# Substitutions in a minibinder against lumazine synthase

The surface that the binder covered on 6,7-dimethyl-8-ribityllumazine synthase consisted of a β-strand flanked by helices, with nonpolar side chains in the middle and charged ones around the rim. The binder, a 72-residue miniprotein, met it mainly with its first helix and its second and third strands. All structures and binding outcomes described here came from computational prediction, and none was measured.

Target sequence: MSRYAIVAGTFYRGLADSLIASARQVFEEVGGEVEVFEVPGAFELPLAARFCADSGRYDGIACLGAVIRGETTHYDYVCGESARGIMDVQLATGVPCGFGVLTVESMAQAEARASGGKRASGAHAAEAVLALLAVRGQVGA

Starting binder: SNNPVIVTMPRDRSLVNRVMDKLEELVRENKLQVEAMAGLAQGDTFTIYIIFAEDSPRDVLRQLKADLEAVQ

Folding the sequences together gives this model.
């Protein structure tokens, strides 16, 4: 039974719920079990993802959140630090982590990208994880 | 439908950081939107899988892939 973690920043609750739902749908469609872990915002995603990866319980992780210019202080800093921290988790642990953090100019842009089912950013993050796991399986890992 | 950009490189933190720096530069210069990305470390290799917005110009993405590969 494949198991996946979703780690979601809930600073924007409605956006977080939409991102989680779309990522969950992708993982569940391939028969995966999903556990959801909530953190305050995108800055906290790398450490939470590291805990999930180190646990050995998950085949892959989707890291979800939103950073909106003009509403999130230190926009460029939060975007950069979260992306690099998630990259470090993957390098250190070998557990693929999908980075699905919306980096947008407005709430309207964020809402549009968080919705739309399989076209939503949360779904894309889960899809990226599954695509990489499929490649690993083909080479016999 | 997606046309992901996939780049494989040695599993080296310094090189991965330089590739990520270049990616950020190219995304900014070409006004691209990254929808999602993930990485996979397997043995001594690291692969980055990047999903861009559906309307991203294909020729721009092809050049971006080549530029990321050239960092190596």
């Amino acid at each position: 039974m494949s198991r996946y973690a979703i780690v979601a920043g809930t600073f924007y609750r409605g956006l977080a719920d939409s991102l989680i739902a779309s990522a969950r749908q992708v993982f569940e469609e391939v028969g995966g079990e999903v556990e959801v872990f909530e953190v305050p915002g995108a800055f906290e995603l790398p450490l939470a993802a590291r805990f999930c990866a180190d646990s050995g319980r998950y085949d892959g992780i989707a890291c979800l959140g939103a950073v909106i210019r003009g509403e999130t202080t230190h926009y460029d800093y939060v975007c950069g630090e979260s992306a690099r921290g998630i990259m470090d988790v993957q390098l250190a642990t070998g557990v693929p982590c999908g980075f699905g953090v919306l980096t947008v100019e407005s709430m309207a842009q964020a809402e549009a990208r968080a919705s739309g089912g399989k076209r939503a950013s949360g779904a894309h993050a889960a899809e990226a994880v599954l695509a990489l796991l499929a490649v690993r399986g083909q080479v016999g890992a | 439908s997606n046309n992901p950009v996939i780049v494989t490189m040695p599993r080296d933190r310094s090189l991965v950081n330089r590739v990520m720096d270049k990616l950020e530069e190219l995304v900014r210069e070409n006004k691209l939107q990254v929808e999602a990305m993930a990485g996979l470390a397997q043995g001594d290799t690291f692969t980055i899988y990047i999903i861009f917005a559906e309307d991203s110009p294909r020729d721009v993405l092809r050049q971006l892939k080549a530029d990321l590969e050239a960092v190596q």

Each mutant was built on and compared with the reference, meaning the best design so far, which at first was the starting binder. All residues mentioned with numbers of 80 or above belong to the target, and the rest to the binder.

## 1. G39N

G39, in the binder's second strand, hydrogen-bonded through its backbone to target Q90. Replacing it with asparagine gave a large predicted loss. N39 rested against Q90 and formed a backbone hydrogen bond with target C97, while binder A38 reached V129. These added contacts did not explain the loss. The strand may have needed glycine's small size or conformational freedom here.

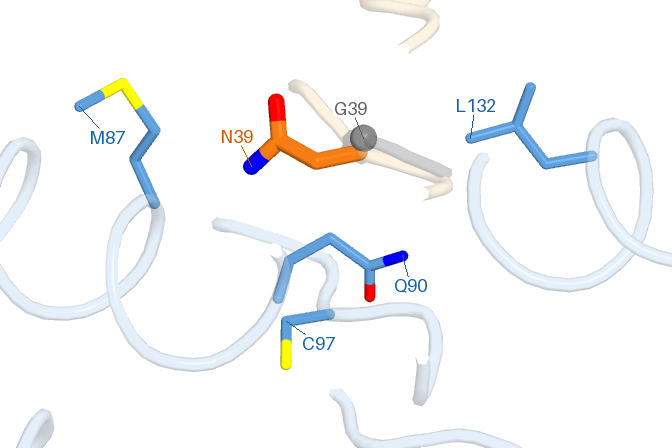
G39N with target M87, Q90, C97 and L132, showing the old residue in gray, the new side chain in orange and the target's residues in blue. Here and below, any dashes link polar atoms that lie close in one sampled model; the discussion ignores those that don't recur across predictions.

## 2. E24K

On the binder's first helix, E24 formed a salt bridge with target R84. The lysine mutant was a poorer predicted binder than the reference. K24 only grazed target G80, and binder M20 lost contact with R84, although N17 gained a hydrogen bond to it. Trading an attractive charge pair for two nearby positive charges probably accounted for the decline.

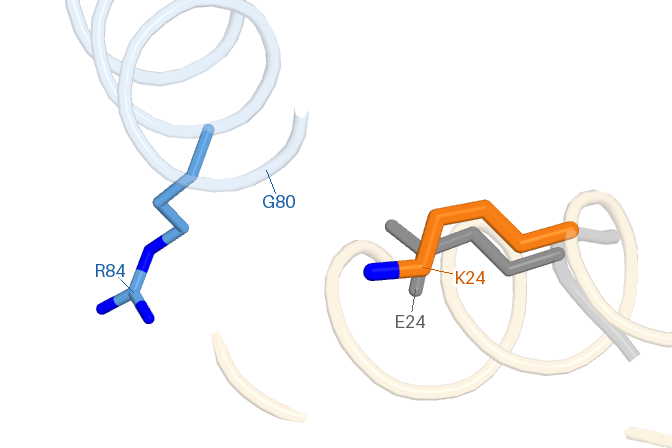
E24K shown with target G80 and R84.

## 3. L40F

L40, in the second strand, lay against target P96, L132 and R136. Phenylalanine in its place was predicted to diminish binding sharply. F40 kept those neighbors and added a backbone hydrogen bond to Q90. Elsewhere, binder M37 gained contact with M87 and A38 with L132, while V16 lost M87. This reshuffling suggested that accommodating the rigid ring disturbed the wider fit.

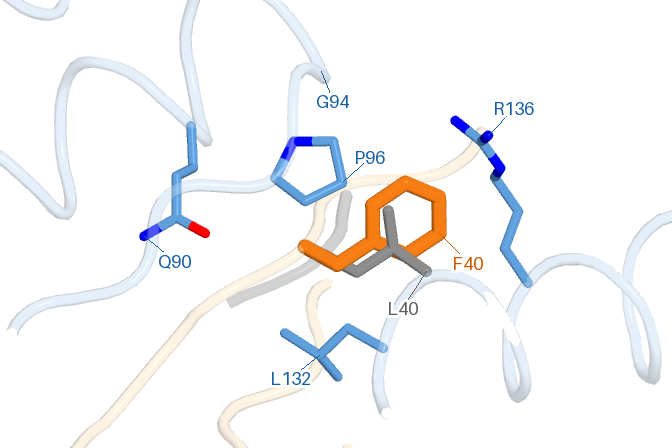
L40F among target Q90, G94, P96, L132 and R136.

## 4. Q42R

Farther along the same strand, Q42 touched target R136. The arginine mutant performed about as well as the reference in silico and was not kept. R42 contacted target V139 instead, which suggested that this peripheral position could exchange one partner for another at little cost.

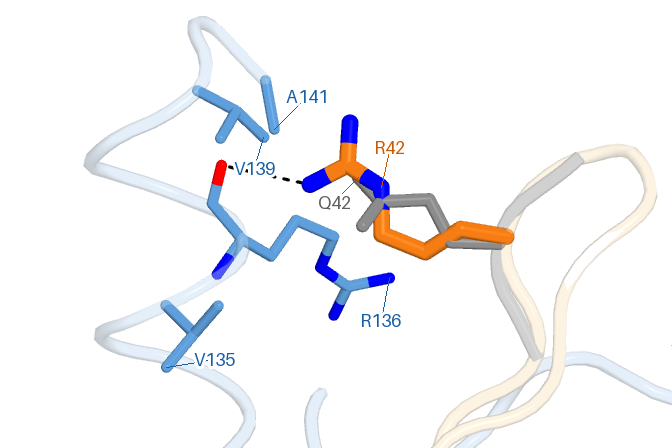
Q42R with target V135, R136, V139 and A141.

## 5. I48W

I48, in the third strand, made only glancing contact with target M87. Tryptophan produced a large predicted gain, and this mutant became the reference. W48 settled against M87, binder M20 reached target A83, and the backbone of N17 formed a hydrogen bond with R84, while F46 lost contact with Q90. The broad indole ring probably filled space that isoleucine had left open, giving the methionine an aromatic face of the kind that sulfur-containing side chains often favor.

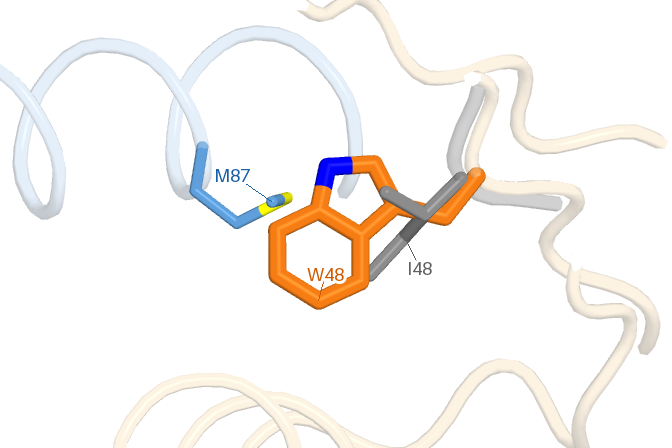
I48W beside target M87.

## 6. M37Y

M37 paired the binder's second strand with the target's strand, forming a backbone hydrogen bond with F99 and also resting against that residue. The tyrosine mutant outperformed the reference in silico and replaced it, so both I48W and M37Y were carried forward. Y37 retained the same interactions with F99, and the hydrogen bond from binder N17 to R84 disappeared. No new partner explained the gain, though an aromatic ring may have fitted beside F99 more snugly than flexible methionine.

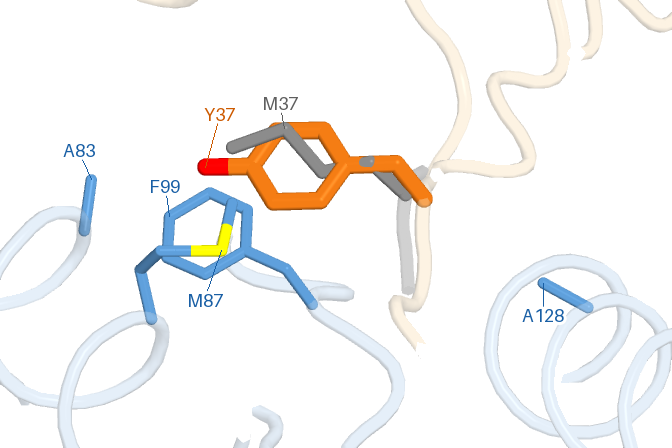
M37Y with target A83, M87, F99 and A128.

## 7. A41Q

A41, in the second strand, lightly brushed target Q90, L91 and G94. With glutamine there, the design was expected to be a much weaker binder. Q41 pressed against G94, and binder R11 lost both its contact with L91 and its hydrogen bond to that residue's backbone. The longer side chain may have crowded the target's loop and shifted the neighboring part of the binder.

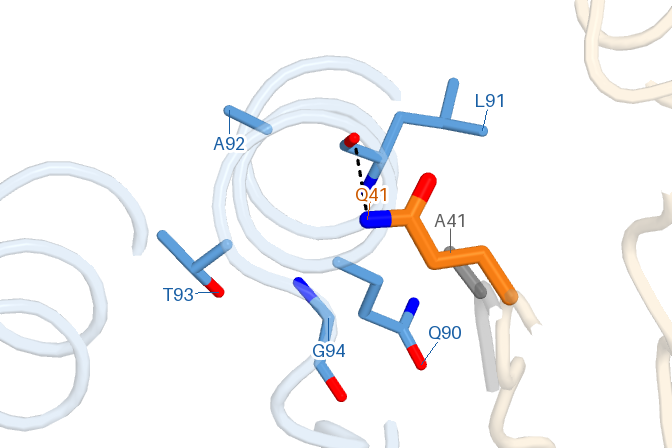
A41Q alongside target Q90, L91, A92, T93 and G94.

## 8. F46L

In the third strand, F46 covered target M87 and L91. Substitution with leucine left predicted binding essentially unchanged, and the reference kept phenylalanine. L46 touched the same residues, so a nonpolar side chain without a ring appeared sufficient here.

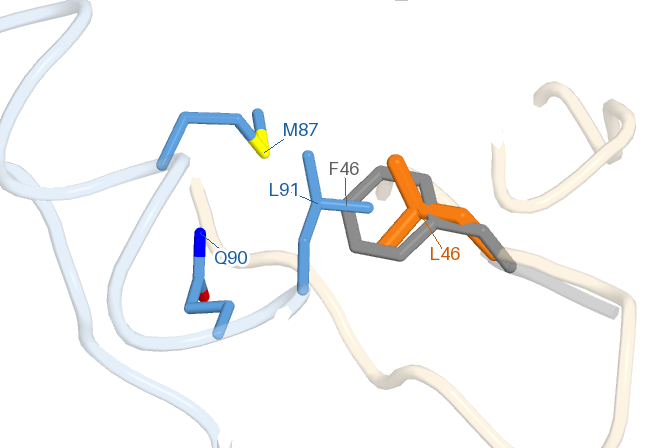
F46L with target M87, Q90 and L91.

## 9. A36V

A36, in the second strand, sat against H124 and A125 on a target helix. The valine mutant underperformed the reference by a wide margin in silico. V36 kept both neighbors, and binder N17 regained its backbone hydrogen bond to R84. However, binder Q33 parted from R113, E35 lost its contact with H124, and A38 separated from V129. Losses on both sides of the substitution suggested that the branched side chain wedged the strand away from the target.

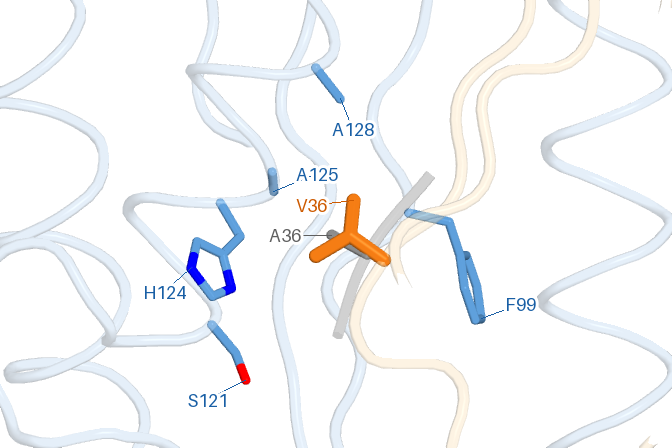
A36V among target F99, S121, H124, A125 and A128.

## 10. A38L

A38 faced the same target helix, touching A128 and V129. Leucine at this position brought a large predicted loss. The mutant could not be placed on the target reliably, so there were no new contacts to interpret. A space that suited a methyl group was plausibly too tight for leucine.

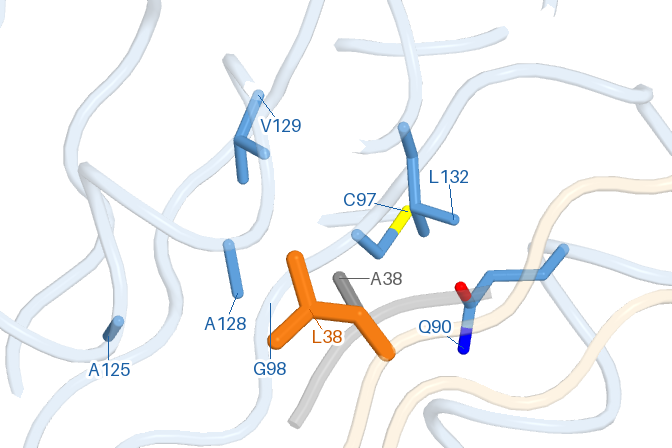
A38L with target Q90, C97, G98, A125, A128, V129 and L132.

## 11. I51K

I51, in the third strand, leaned on target H124 and A128. The lysine mutant was expected to bind about as well as the reference and was not adopted. K51 kept H124 but not A128, and the backbone of binder N17 again bonded to R84. Lysine's hydrocarbon stem may have stood in for part of the isoleucine.

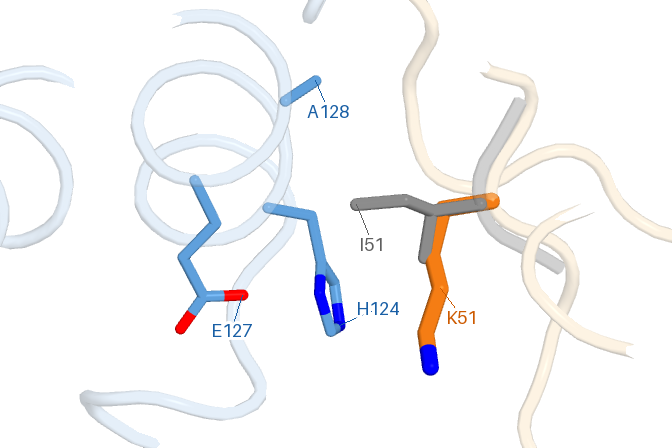
I51K near target H124, E127 and A128.

## 12. N17Q

In the reference, N17 on the first helix made only marginal contact with target R84. Lengthening it to glutamine gave neither a predicted gain nor a loss, and asparagine stayed. Q17 skimmed R84 and D88, so neither amide side chain seemed to contribute much.

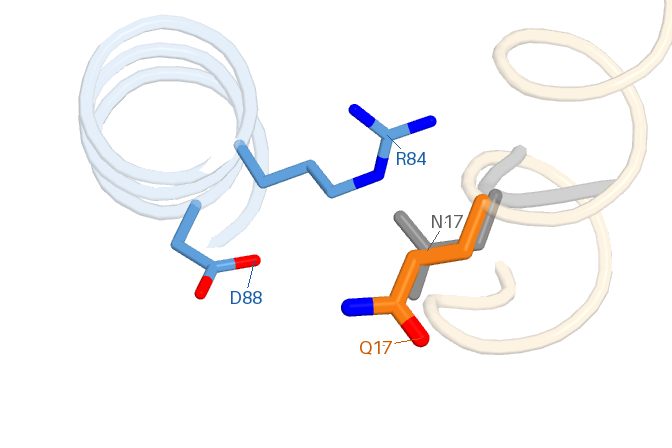
N17Q with target R84 and D88.

## 13. A41F

Binder A41, just within reach of target Q90, L91 and G94, was next replaced with phenylalanine. The result was a far poorer predicted binder. F41 lay against G94, and binder L40 lost contact with P96. Since a polar and an aromatic replacement had each disrupted nearby contacts, bulk was the likeliest shared cause.

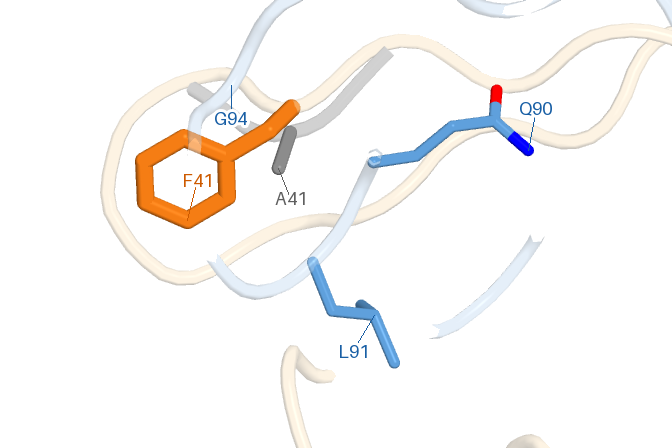
A41F beside target Q90, L91 and G94.

## 14. L40W

Tryptophan was introduced at binder L40, which still contacted target P96, L132 and R136. This substitution was predicted to diminish binding. W40 retained those partners, binder F46 regained Q90, and Q42 lost R136. The penalty was smaller than that of phenylalanine on the earlier reference, so size alone was an unlikely explanation. Leucine's shape may simply have suited the site better than either flat ring.

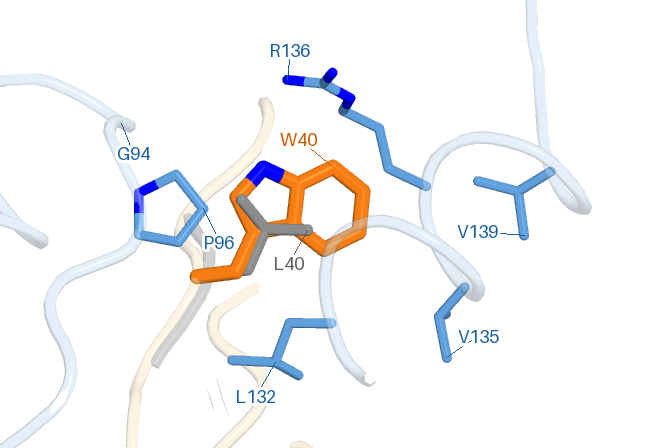
L40W among target G94, P96, L132, V135, R136 and V139.

## 15. A36L

Binder A36, next to target H124 and A125, was changed to leucine. This mutant was expected to be a far weaker binder than the reference. No trustworthy arrangement of the complex emerged, leaving its contacts unknown. Together with the valine result, this suggested that there was little room for more than a methyl group.

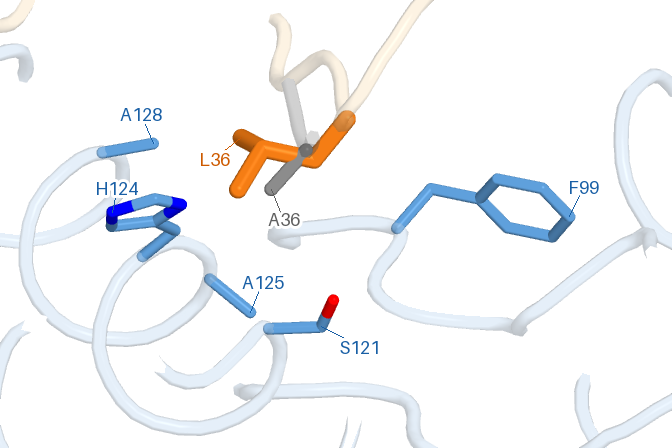
A36L with target F99, S121, H124, A125 and A128.

## 16. E35K

At the start of the second strand, E35 formed a salt bridge with target R113, hydrogen-bonded to S121 through both backbone and side chain, and touched H124. Reversing its charge made no appreciable difference in silico, and the reference kept glutamate. K35 preserved the backbone bond to S121 and the H124 contact, and it gained a hydrogen bond to the backbone of R119. The salt bridge and the side-chain bond to S121 were lost, as was the backbone bond from binder V34 to R113. The new interaction may have offset these losses, particularly if the salt bridge was weakened by exposure to water.

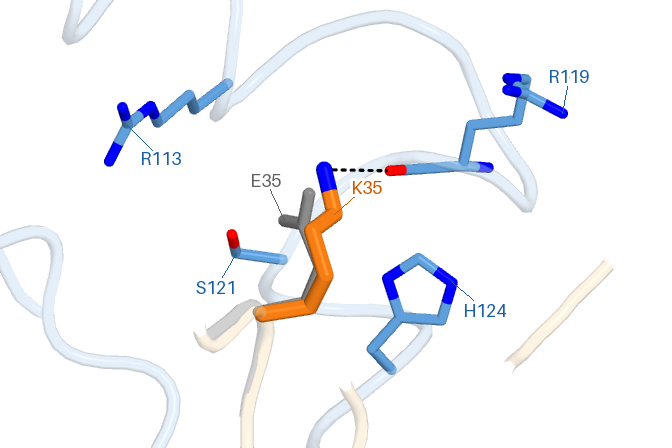
E35K with target R113, R119, S121 and H124.

## The resulting design

The best design overall was mutant 6, which carried I48W and M37Y. It was a far better predicted binder than the starting design, and its interface was modelled with confidence.

Final binder: SNNPVIVTMPRDRSLVNRVMDKLEELVRENKLQVEAYAGLAQGDTFTWYIIFAEDSPRDVLRQLKADLEAVQ

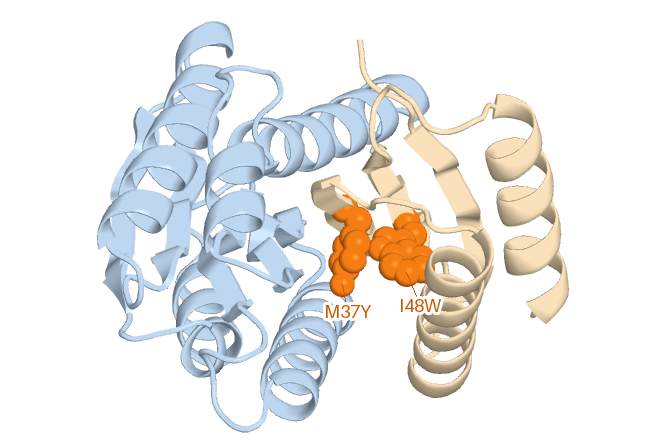
The whole final complex, with the target in pale blue, the binder in pale orange and the substituted side chains Y37 and W48 as orange spheres.

## What this target wants from a binder

The predictions favored a binder strand lying close to the target, with backbone hydrogen bonds from position 37 to F99 and from position 39 to Q90. That close approach appeared to require small residues: alanine at 36, 38 and 41, and glycine at 39. At position 40, leucine suited target P96, L132 and R136 better than either aromatic residue tried.

Large aromatic side chains were favored at position 48, where tryptophan against target M87 gave the largest predicted gain, and at 37, where tyrosine met F99. Binder V16, M20 and F46 completed the nonpolar cover around M87, with leucine serving about equally well at 46. T47 and Y49 contacted target L132 but were never varied.

At the rim, the predictions favored keeping an acidic residue at 24, which joined D21 in pairing with target R84, whereas positions 17, 35, 42 and 51 each tolerated the one substitution tried. The changes to avoid, according to these predictions, were a positive charge at 24, an aromatic ring at 40, and larger side chains at 36, 38, 39 and 41.